Tuning a nanobody against a molybdopterin synthase sulfur carrier

An asparagine sat among the glutamates of one helix, a neutral side chain able to give and accept hydrogen bonds in an otherwise acidic neighbourhood. It belonged to the molybdopterin synthase sulfur carrier subunit from Alphaproteobacteria, the target for a 116-residue nanobody. Every structure and outcome here was predicted by a model, and none was measured in an experiment.

The target sequence was: MKILYFSWLKEKVGKSLEEIEKPNEVHSIKDLIEFLENSSANHQNAFKHLKSIKVAVNKEFADFETLINEKDEIAFFPPVTGG

The starting nanobody, numbered sequentially rather than by an antibody scheme, was: QVQLQESGGGLVQAGGSLRLSCAASGNTSSVAFMGWYRQAPGKEREFVAGIFFSYPNYADSVKGRFTISRDNAKNTVYLQMNSLKPEDTAVYYCAAKERYKREAYWGQGTQVTVSS

Computed backbone of the complex, before any changes:
């Protein structure tokens, strides 16, 4: 699966894109975040405040309960300022 | 509650090897992450290696030299440290995290000293 990071998330993670094989235990975005934040100090710091993070699956807005598949593209980005 | 006990630390010459062990006891059924952090004097605690379920991850500074493994039947994680350098000198702490919890349980630490 492909994971994209934008804005300050890209800076904290240290990369704009990474590709991983979806872990068997990862079924939702919430599971993916748990996996990523336990994979490095940079990821842990990037995902520290979940209320500051939005997610899209295959270019469509999603939430943390959204189920994901091996071939999905996941984007993490900040909320739109001002609304 | 989860209790963690580290062992296997000691003094070793540069280029040598050590194997650390961390045994978890108590209510371990929800533990998804086990790993190692280290802290040198005057520095912040830093990540070394961890296993989330069956997926290991390593800090860049130890890749290729350290290997983490987990024995789920014994609730024990091991850190095989090869090609040790003086910069690896630190107190090594075992950490465990339950699923969806950010608070870690910590061991008391074990000293690793690498002499040149």
């Amino acid at each position: 699966m492909k994971i994209l990071y934008f804005s300050w998330l890209k800076e904290k993670v240290g990369k704009s894109l990474e590709e991983i094989e979806k872990p068997n235990e990862v079924h939702s975005i919430k599971d993916l975040i748990e996996f990523l934040e336990n994979s490095s100090a940079n990821h842990q710091n990037a995902f520290k405040h979940l209320k500051s993070i939005k997610v899209a699956v295959n270019k469509e807005f999603a939430d943390f309960e959204t189920l994901i598949n091996e071939k999905d593209e996941i984007a993490f980005f900040p909320p739109v300022t001002g609304g | 509650q989860v209790q963690l006990q580290e062992s296997g630390g000691g003094l070793v010459q540069a280029g040598g090897s050590l194997r650390l062990s961390c045994a978890a006891s108590g209510n371990t059924s929800s533990v998804a992450f086990m790993g190692w952090y280290r802290q040198a004097p005057g520095k912040e605690r830093e990540f070394v290696a961890g296993i989330f379920f069956s997926y290991p991850n390593y800090a860049d500074s130890v890749k290729g030299r350290f290997t983490i493994s987990r024995d789920n039947a014994k609730n024990t994680v091991y850190l095989q440290m090869n090609s040790l350098k003086p910069e690896d000198t630190a107190v090594y702490y075992c950490a465990a995290k339950e699923r969806y919890k950010r608070e870690a349980y910590w061991g008391q630490g074990t000293q690793v000293t690498v002499s040149s």

That asparagine, target Asn38, met the binder's Phe33 from CDR1, Phe52 from CDR2 and Lys97 from CDR3. CDR2 also covered target Pro23, Glu25 and Phe35, while CDR3 reached the acidic Asp31, Glu34 and Glu37. A script chose the substitutions, and each trial was built on and compared with the best design so far, called the current lead.

The first trial made Tyr55Trp in CDR2, and the predicted grip on the target loosened. Both rings lay against target Pro23 and Phe35, but tyrosine hydrogen-bonded to the backbone of Asn24, whereas tryptophan bonded to Glu25. The extra bulk or the change of partner may have been a poorer fit. Tyr55 stayed.

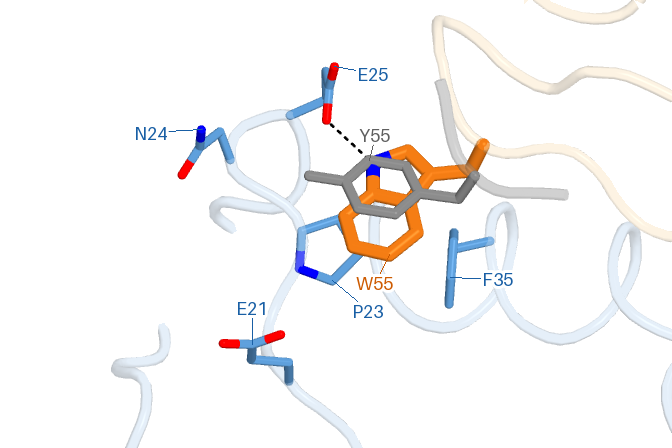
Tyr55Trp is shown with the old side chain in gray, the new one in orange, and target residues including Pro23, Asn24, Glu25 and Phe35 in blue. Here and below, any dashes link polar atoms that lie close in one sampled model; the text counts only contacts that most of the models share.

With Arg99Ile in CDR3, the nanobody was expected to bind far worse. Arginine had formed salt bridges with target Asp31 and Glu34, and the isoleucine variant could not be placed reliably on the target. A short hydrocarbon side chain offers carboxylates neither charge nor hydrogen bonds, a likely part of the loss.

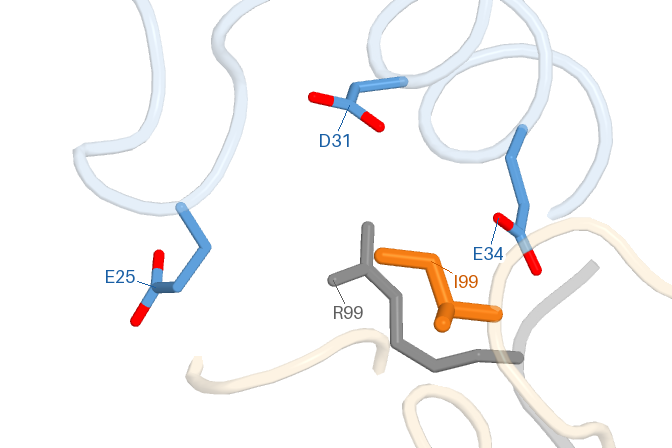
Arg99Ile is shown with target Glu25, Asp31 and Glu34.

The Phe33Trp variant, changed in CDR1, showed improved binding in the prediction. Old and new rings both rested against target Asn38, so no new partner explained the gain, though the broader indole may have covered the asparagine more fully. This design became the current lead.

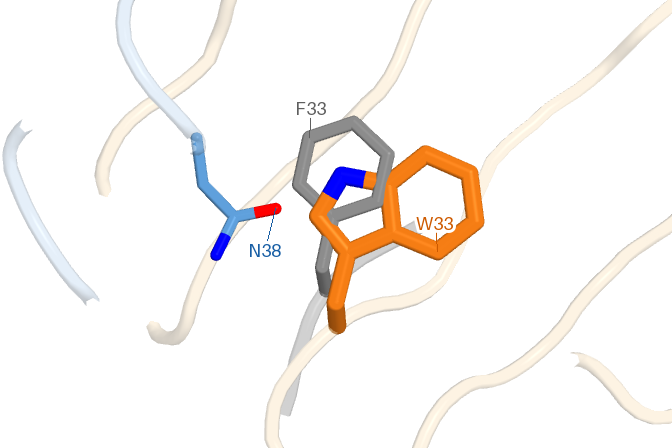
Phe33Trp is shown with target Asn38.

For Tyr100Lys in CDR3, the computed affinity was lower than that of the current lead. Lysine kept tyrosine's contacts with target Lys30 and Glu34, including the bond from the binder's backbone to Glu34, and replaced a hydrogen bond to Asp31 with a salt bridge. Nearby, binder Phe52 exchanged target Asn38 for Pro23, and binder Arg99 gained a bond to the Glu25 backbone. The new salt bridge perhaps did not repay the cost of losing the ring and putting a positive charge beside Lys30.

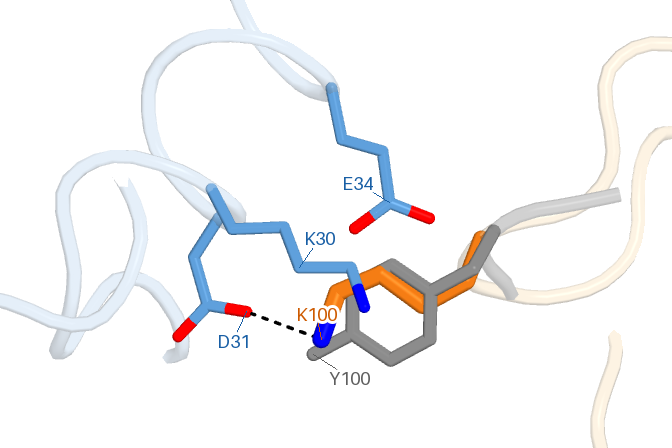
Tyr100Lys is shown with target Lys30, Asp31 and Glu34.

Under Tyr100Asp and Arg102Val together, both in CDR3, the modelled interface became much weaker. No dependable binding arrangement emerged. Arg102 had formed a salt bridge with target Glu37 and hydrogen bonds to the backbone of Phe47 and Lys48, which a valine side chain cannot do. Aspartate also put a negative charge where tyrosine had met target Asp31 and Glu34, so either substitution could have been responsible.

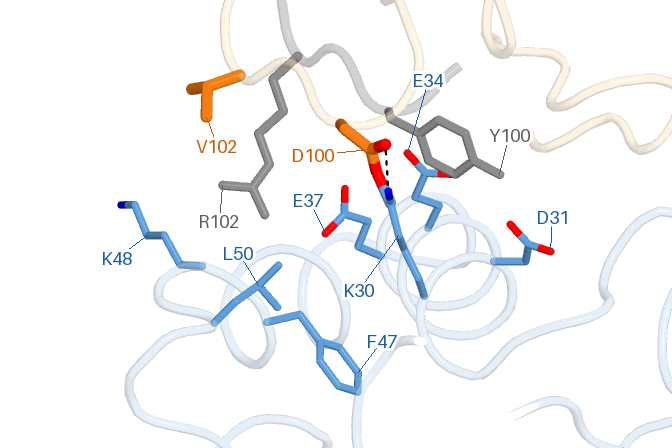
Tyr100Asp and Arg102Val are shown with target Lys30, Asp31, Glu34, Glu37, Phe47, Lys48 and Leu50.

Glu98Leu with Tyr100Leu, another CDR3 pair, was a predicted improvement. Position 98 only grazed target Glu34, before and after. Leu100 gave up the hydrogen bond to target Asp31 but stayed against Lys30 and Glu34 with its backbone bond intact, and binder Arg99 now leaned on target Glu25 and bonded to its backbone. Removing a negative charge near an acidic surface may have helped, as may the fit of Leu100, but the trial did not separate them. Both leucines were carried forward alongside Trp33.

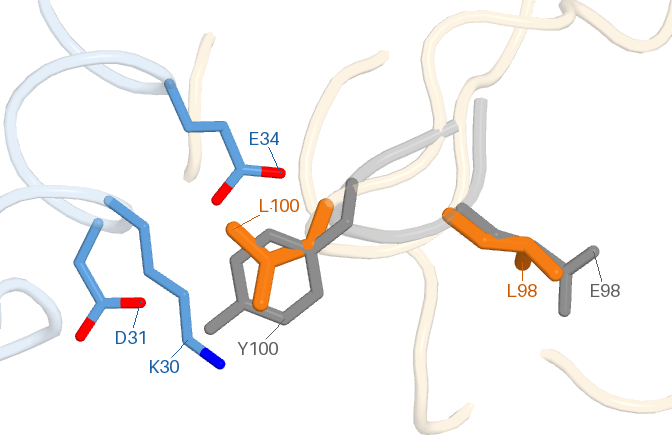
Tyr100Leu and Glu98Leu are shown with target Lys30, Asp31 and Glu34.

With Phe52Met in CDR2 and Leu100Phe in CDR3, the predicted grip neither tightened nor loosened appreciably. In the current lead, Phe52 touched target Glu34 and Phe35, and methionine reached Asn38 as well. Phe100 added target Asp31, binder Phe53 picked up Phe35, and binder Arg99 left Glu25 to lie against Glu34. These shifts may have been minor or may have cancelled out. Neither substitution was kept.

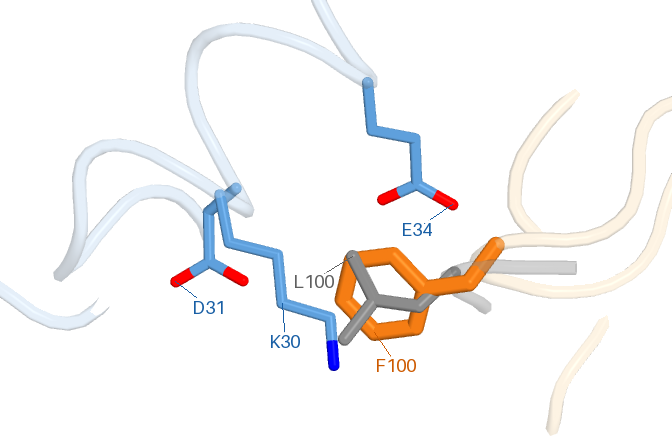
Leu100Phe is shown with target Lys30, Asp31 and Glu34.

When Phe52Met was paired with Arg102His, the nanobody was expected to bind worse. Methionine made the same contacts as in the previous trial, but histidine merely brushed target Glu37, losing the salt bridge and the bonds to the Phe47 and Lys48 backbone. That made the shorter, mostly neutral histidine the likelier cause, although it was not tested alone.

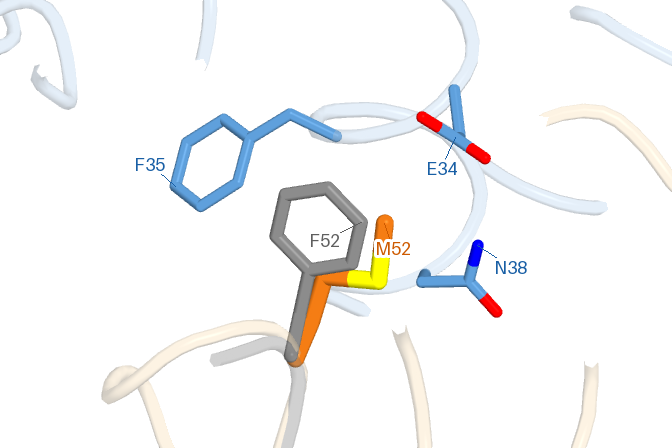
Phe52Met is shown with target Glu34, Phe35 and Asn38.

The variant carrying Trp33His and Arg102Gln showed sharply reduced binding in the prediction. Its position on the target was too uncertain to read contacts from. Histidine offered a smaller ring to target Asn38, and glutamine had no charge to pair with Glu37, so both changes could have contributed.

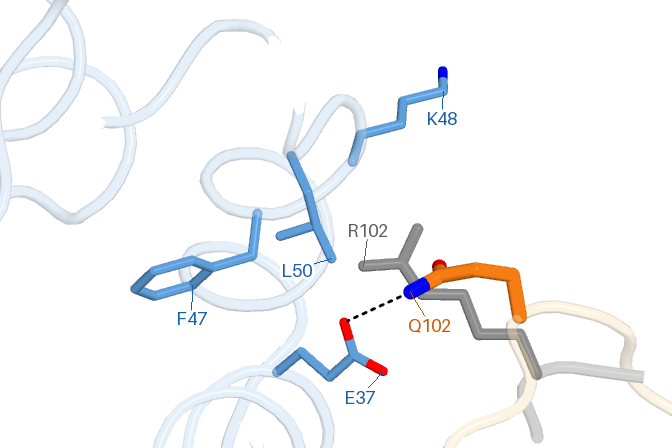
Arg102Gln is shown with target Glu37, Phe47, Lys48 and Leu50.

For Lys97Glu in CDR3, the computed affinity was far lower. Lysine had donated a hydrogen bond to target Asn38, and with glutamate the model found no convincing complex. The substitution removed that donor and brought a negative charge toward an acidic helix, both plausible penalties.

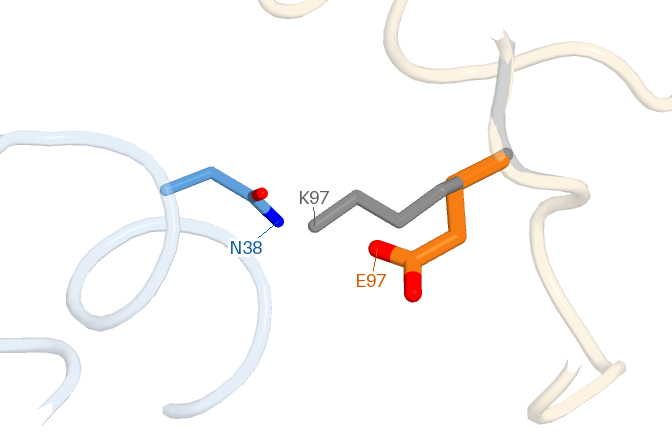
Lys97Glu is shown with target Asn38, with the variant laid onto the earlier design's pose.

Under Lys97Tyr, the modelled interface also became much weaker. Again there was no trustworthy placement. Tyrosine is neutral, so charge repulsion could not account for both results at this position. Together they suggested that lysine itself mattered, with its flexible reach to target Asn38 and its positive tip.

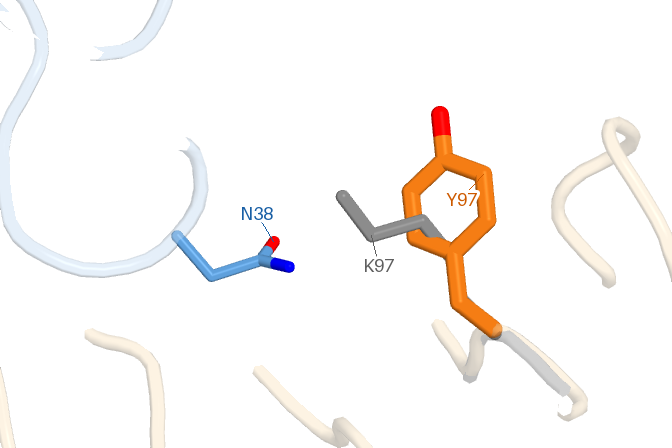
Lys97Tyr is shown with target Asn38, with the variant laid onto the earlier design's pose.

Arg102Tyr, on its own, was predicted to be a large impairment. The ring settled against target Leu50, but the Glu37 salt bridge and the bonds to the Phe47 and Lys48 backbone disappeared, and binder Arg99 stopped leaning on Glu25. Nonpolar contact was apparently a poor exchange for arginine's polar network.

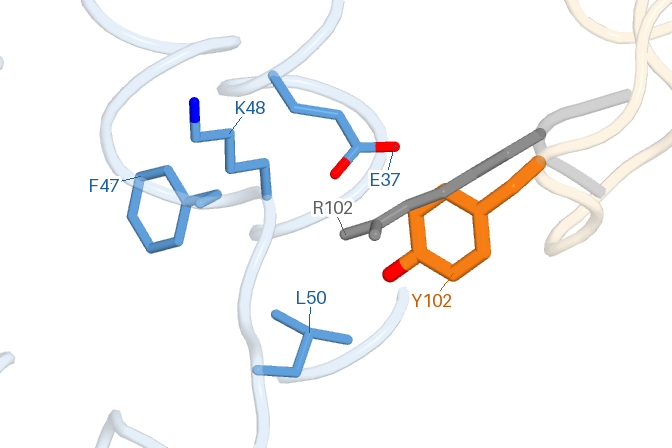
Arg102Tyr is shown with target Glu37, Phe47, Lys48 and Leu50.

Phe53Tyr in CDR2 left the predicted grip about where it was. Either ring lay against target Glu25, and the added hydroxyl gained no hydrogen bond to the target. Binder Arg99 lost its contacts with Glu25 and its salt bridge to Glu34, and the contacts did not explain why this cost so little. The current lead kept Phe53.

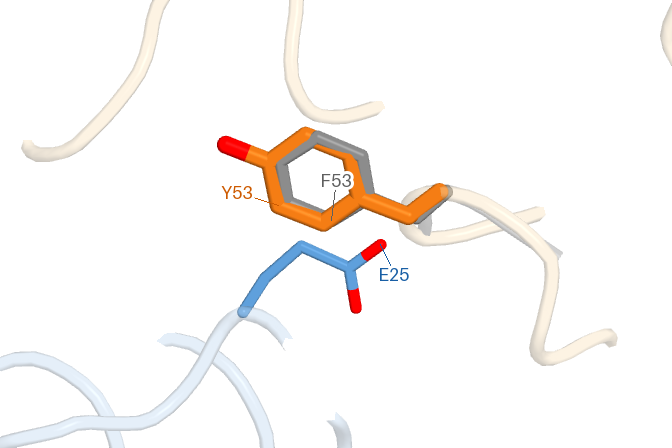
Phe53Tyr is shown with target Glu25.

With Phe53Ala and Asn57Ser in CDR2, the nanobody was expected to bind far worse. The original side chains had rested on target Glu25 and Ser39 respectively, and shrinking both left the complex poorly defined. Losing a whole ring was the larger chemical change, but its share of the damage remained unknown.

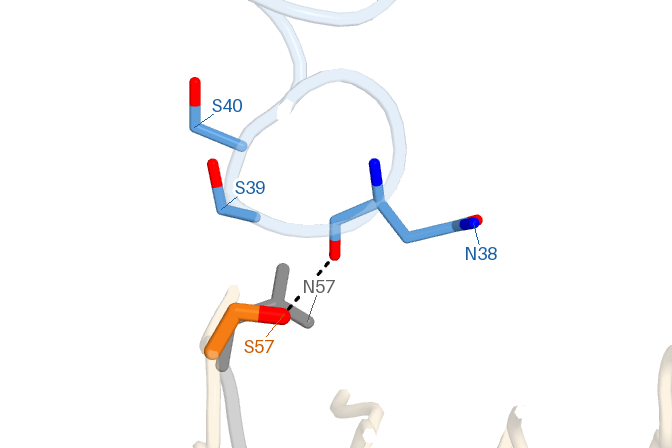
Asn57Ser is shown with target Asn38, Ser39 and Ser40.

The Phe52Ile variant showed greatly improved binding in the prediction. Isoleucine kept the contact with target Phe35, let go of Glu34 and reached Asn38. Binder Phe53 now touched Phe35 too, and binder Arg102 met Leu50, while Arg99 eased off Glu25 but still bonded to its backbone. Methionine had also reached Asn38 in its paired trials without a net gain, so that contact alone was an unlikely explanation. The compact, branched isoleucine may have let the loops seat better on the helix. This became the current lead.

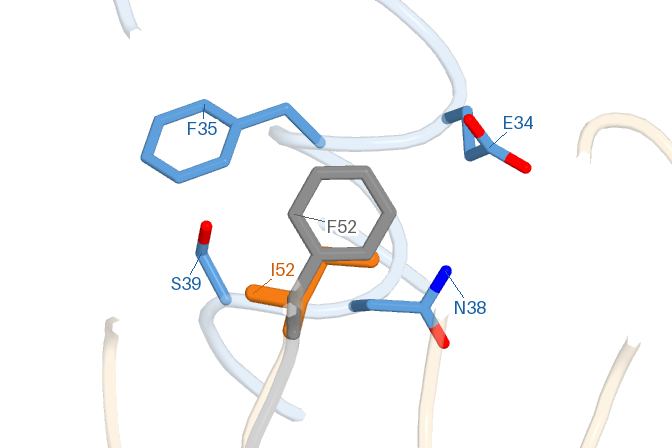
Phe52Ile is shown with target Glu34, Phe35, Asn38 and Ser39.

For Phe53Leu with Arg99Lys, the computed affinity was far below that of the current lead. Conservative as both looked, the model could not settle on a bound position. Leucine may have failed to span target Glu25 and Phe35 as the ring had, or lysine to link Asp31, Glu34 and the Glu25 backbone as arginine's broad guanidinium group had.

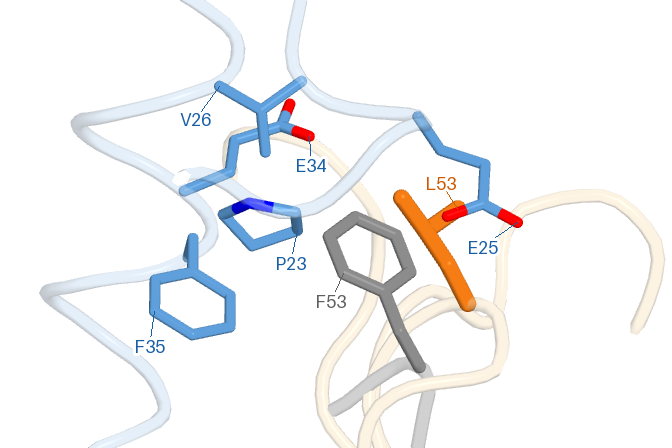
Phe53Leu is shown with target Pro23, Glu25, Val26, Glu34 and Phe35.

Under Leu100Phe and Arg102Asp, the modelled interface became much weaker. Phe100 again added target Asp31, and binder Arg99 traded its Glu25 backbone bond for closer contact with Glu34. Asp102 made no lasting contact with the target. Since Phe100 had been tolerated in an earlier pair, suspicion fell on the aspartate, which was short and carried the same charge as target Glu37.

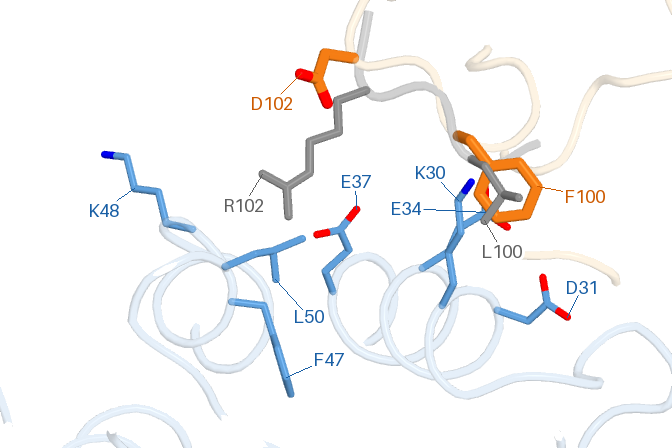
Leu100Phe and Arg102Asp are shown with target Lys30, Asp31, Glu34, Glu37, Phe47, Lys48 and Leu50.

The best design overall combined Phe33Trp, Phe52Ile, Glu98Leu and Tyr100Leu. It was predicted to bind far better than the starting nanobody, and its interface was modelled with confidence.

Its sequence was: QVQLQESGGGLVQAGGSLRLSCAASGNTSSVAWMGWYRQAPGKEREFVAGIIFSYPNYADSVKGRFTISRDNAKNTVYLQMNSLKPEDTAVYYCAAKLRLKREAYWGQGTQVTVSS

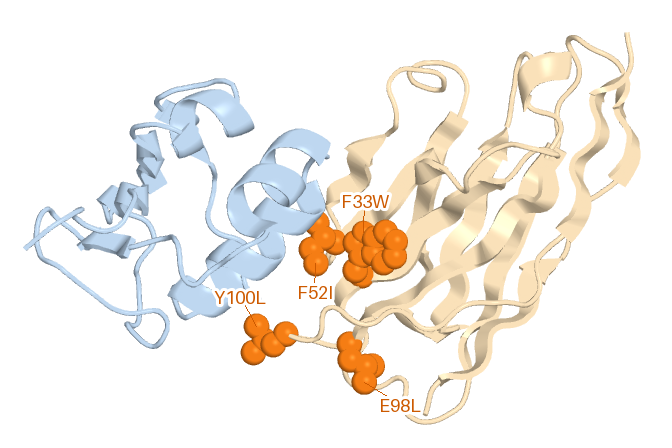
The whole final complex is shown with the target in pale blue, the binder in pale orange, and the side chains that differ from the start as orange spheres.

Against this target, the predictions favored a CDR3 with positive side chains facing the acidic helix: Lys97 for target Asn38, Arg99 for Asp31 and Glu34, and Arg102 for Glu37 and the backbone of Phe47 and Lys48. Every variant that replaced one of these fared worse. Between them, the models preferred leucines at 98 and 100, taken as a pair, with Leu100 lying against target Lys30 and Glu34.

In the other loops, the predictions favored well-fitted nonpolar surface: a broad tryptophan at binder position 33 over target Asn38, a compact isoleucine at 52 against Phe35 and Asn38, an aromatic ring at 53 beside Glu25, and tyrosine rather than tryptophan at 55 over Pro23 and Phe35. Binder Asn57 remained against Ser39, though it was never tested alone. The predictions argued against lysine at 100 and an acid at 97, and, less directly through paired substitutions, against acids at 100 or 102 and smaller side chains at 33 or 53.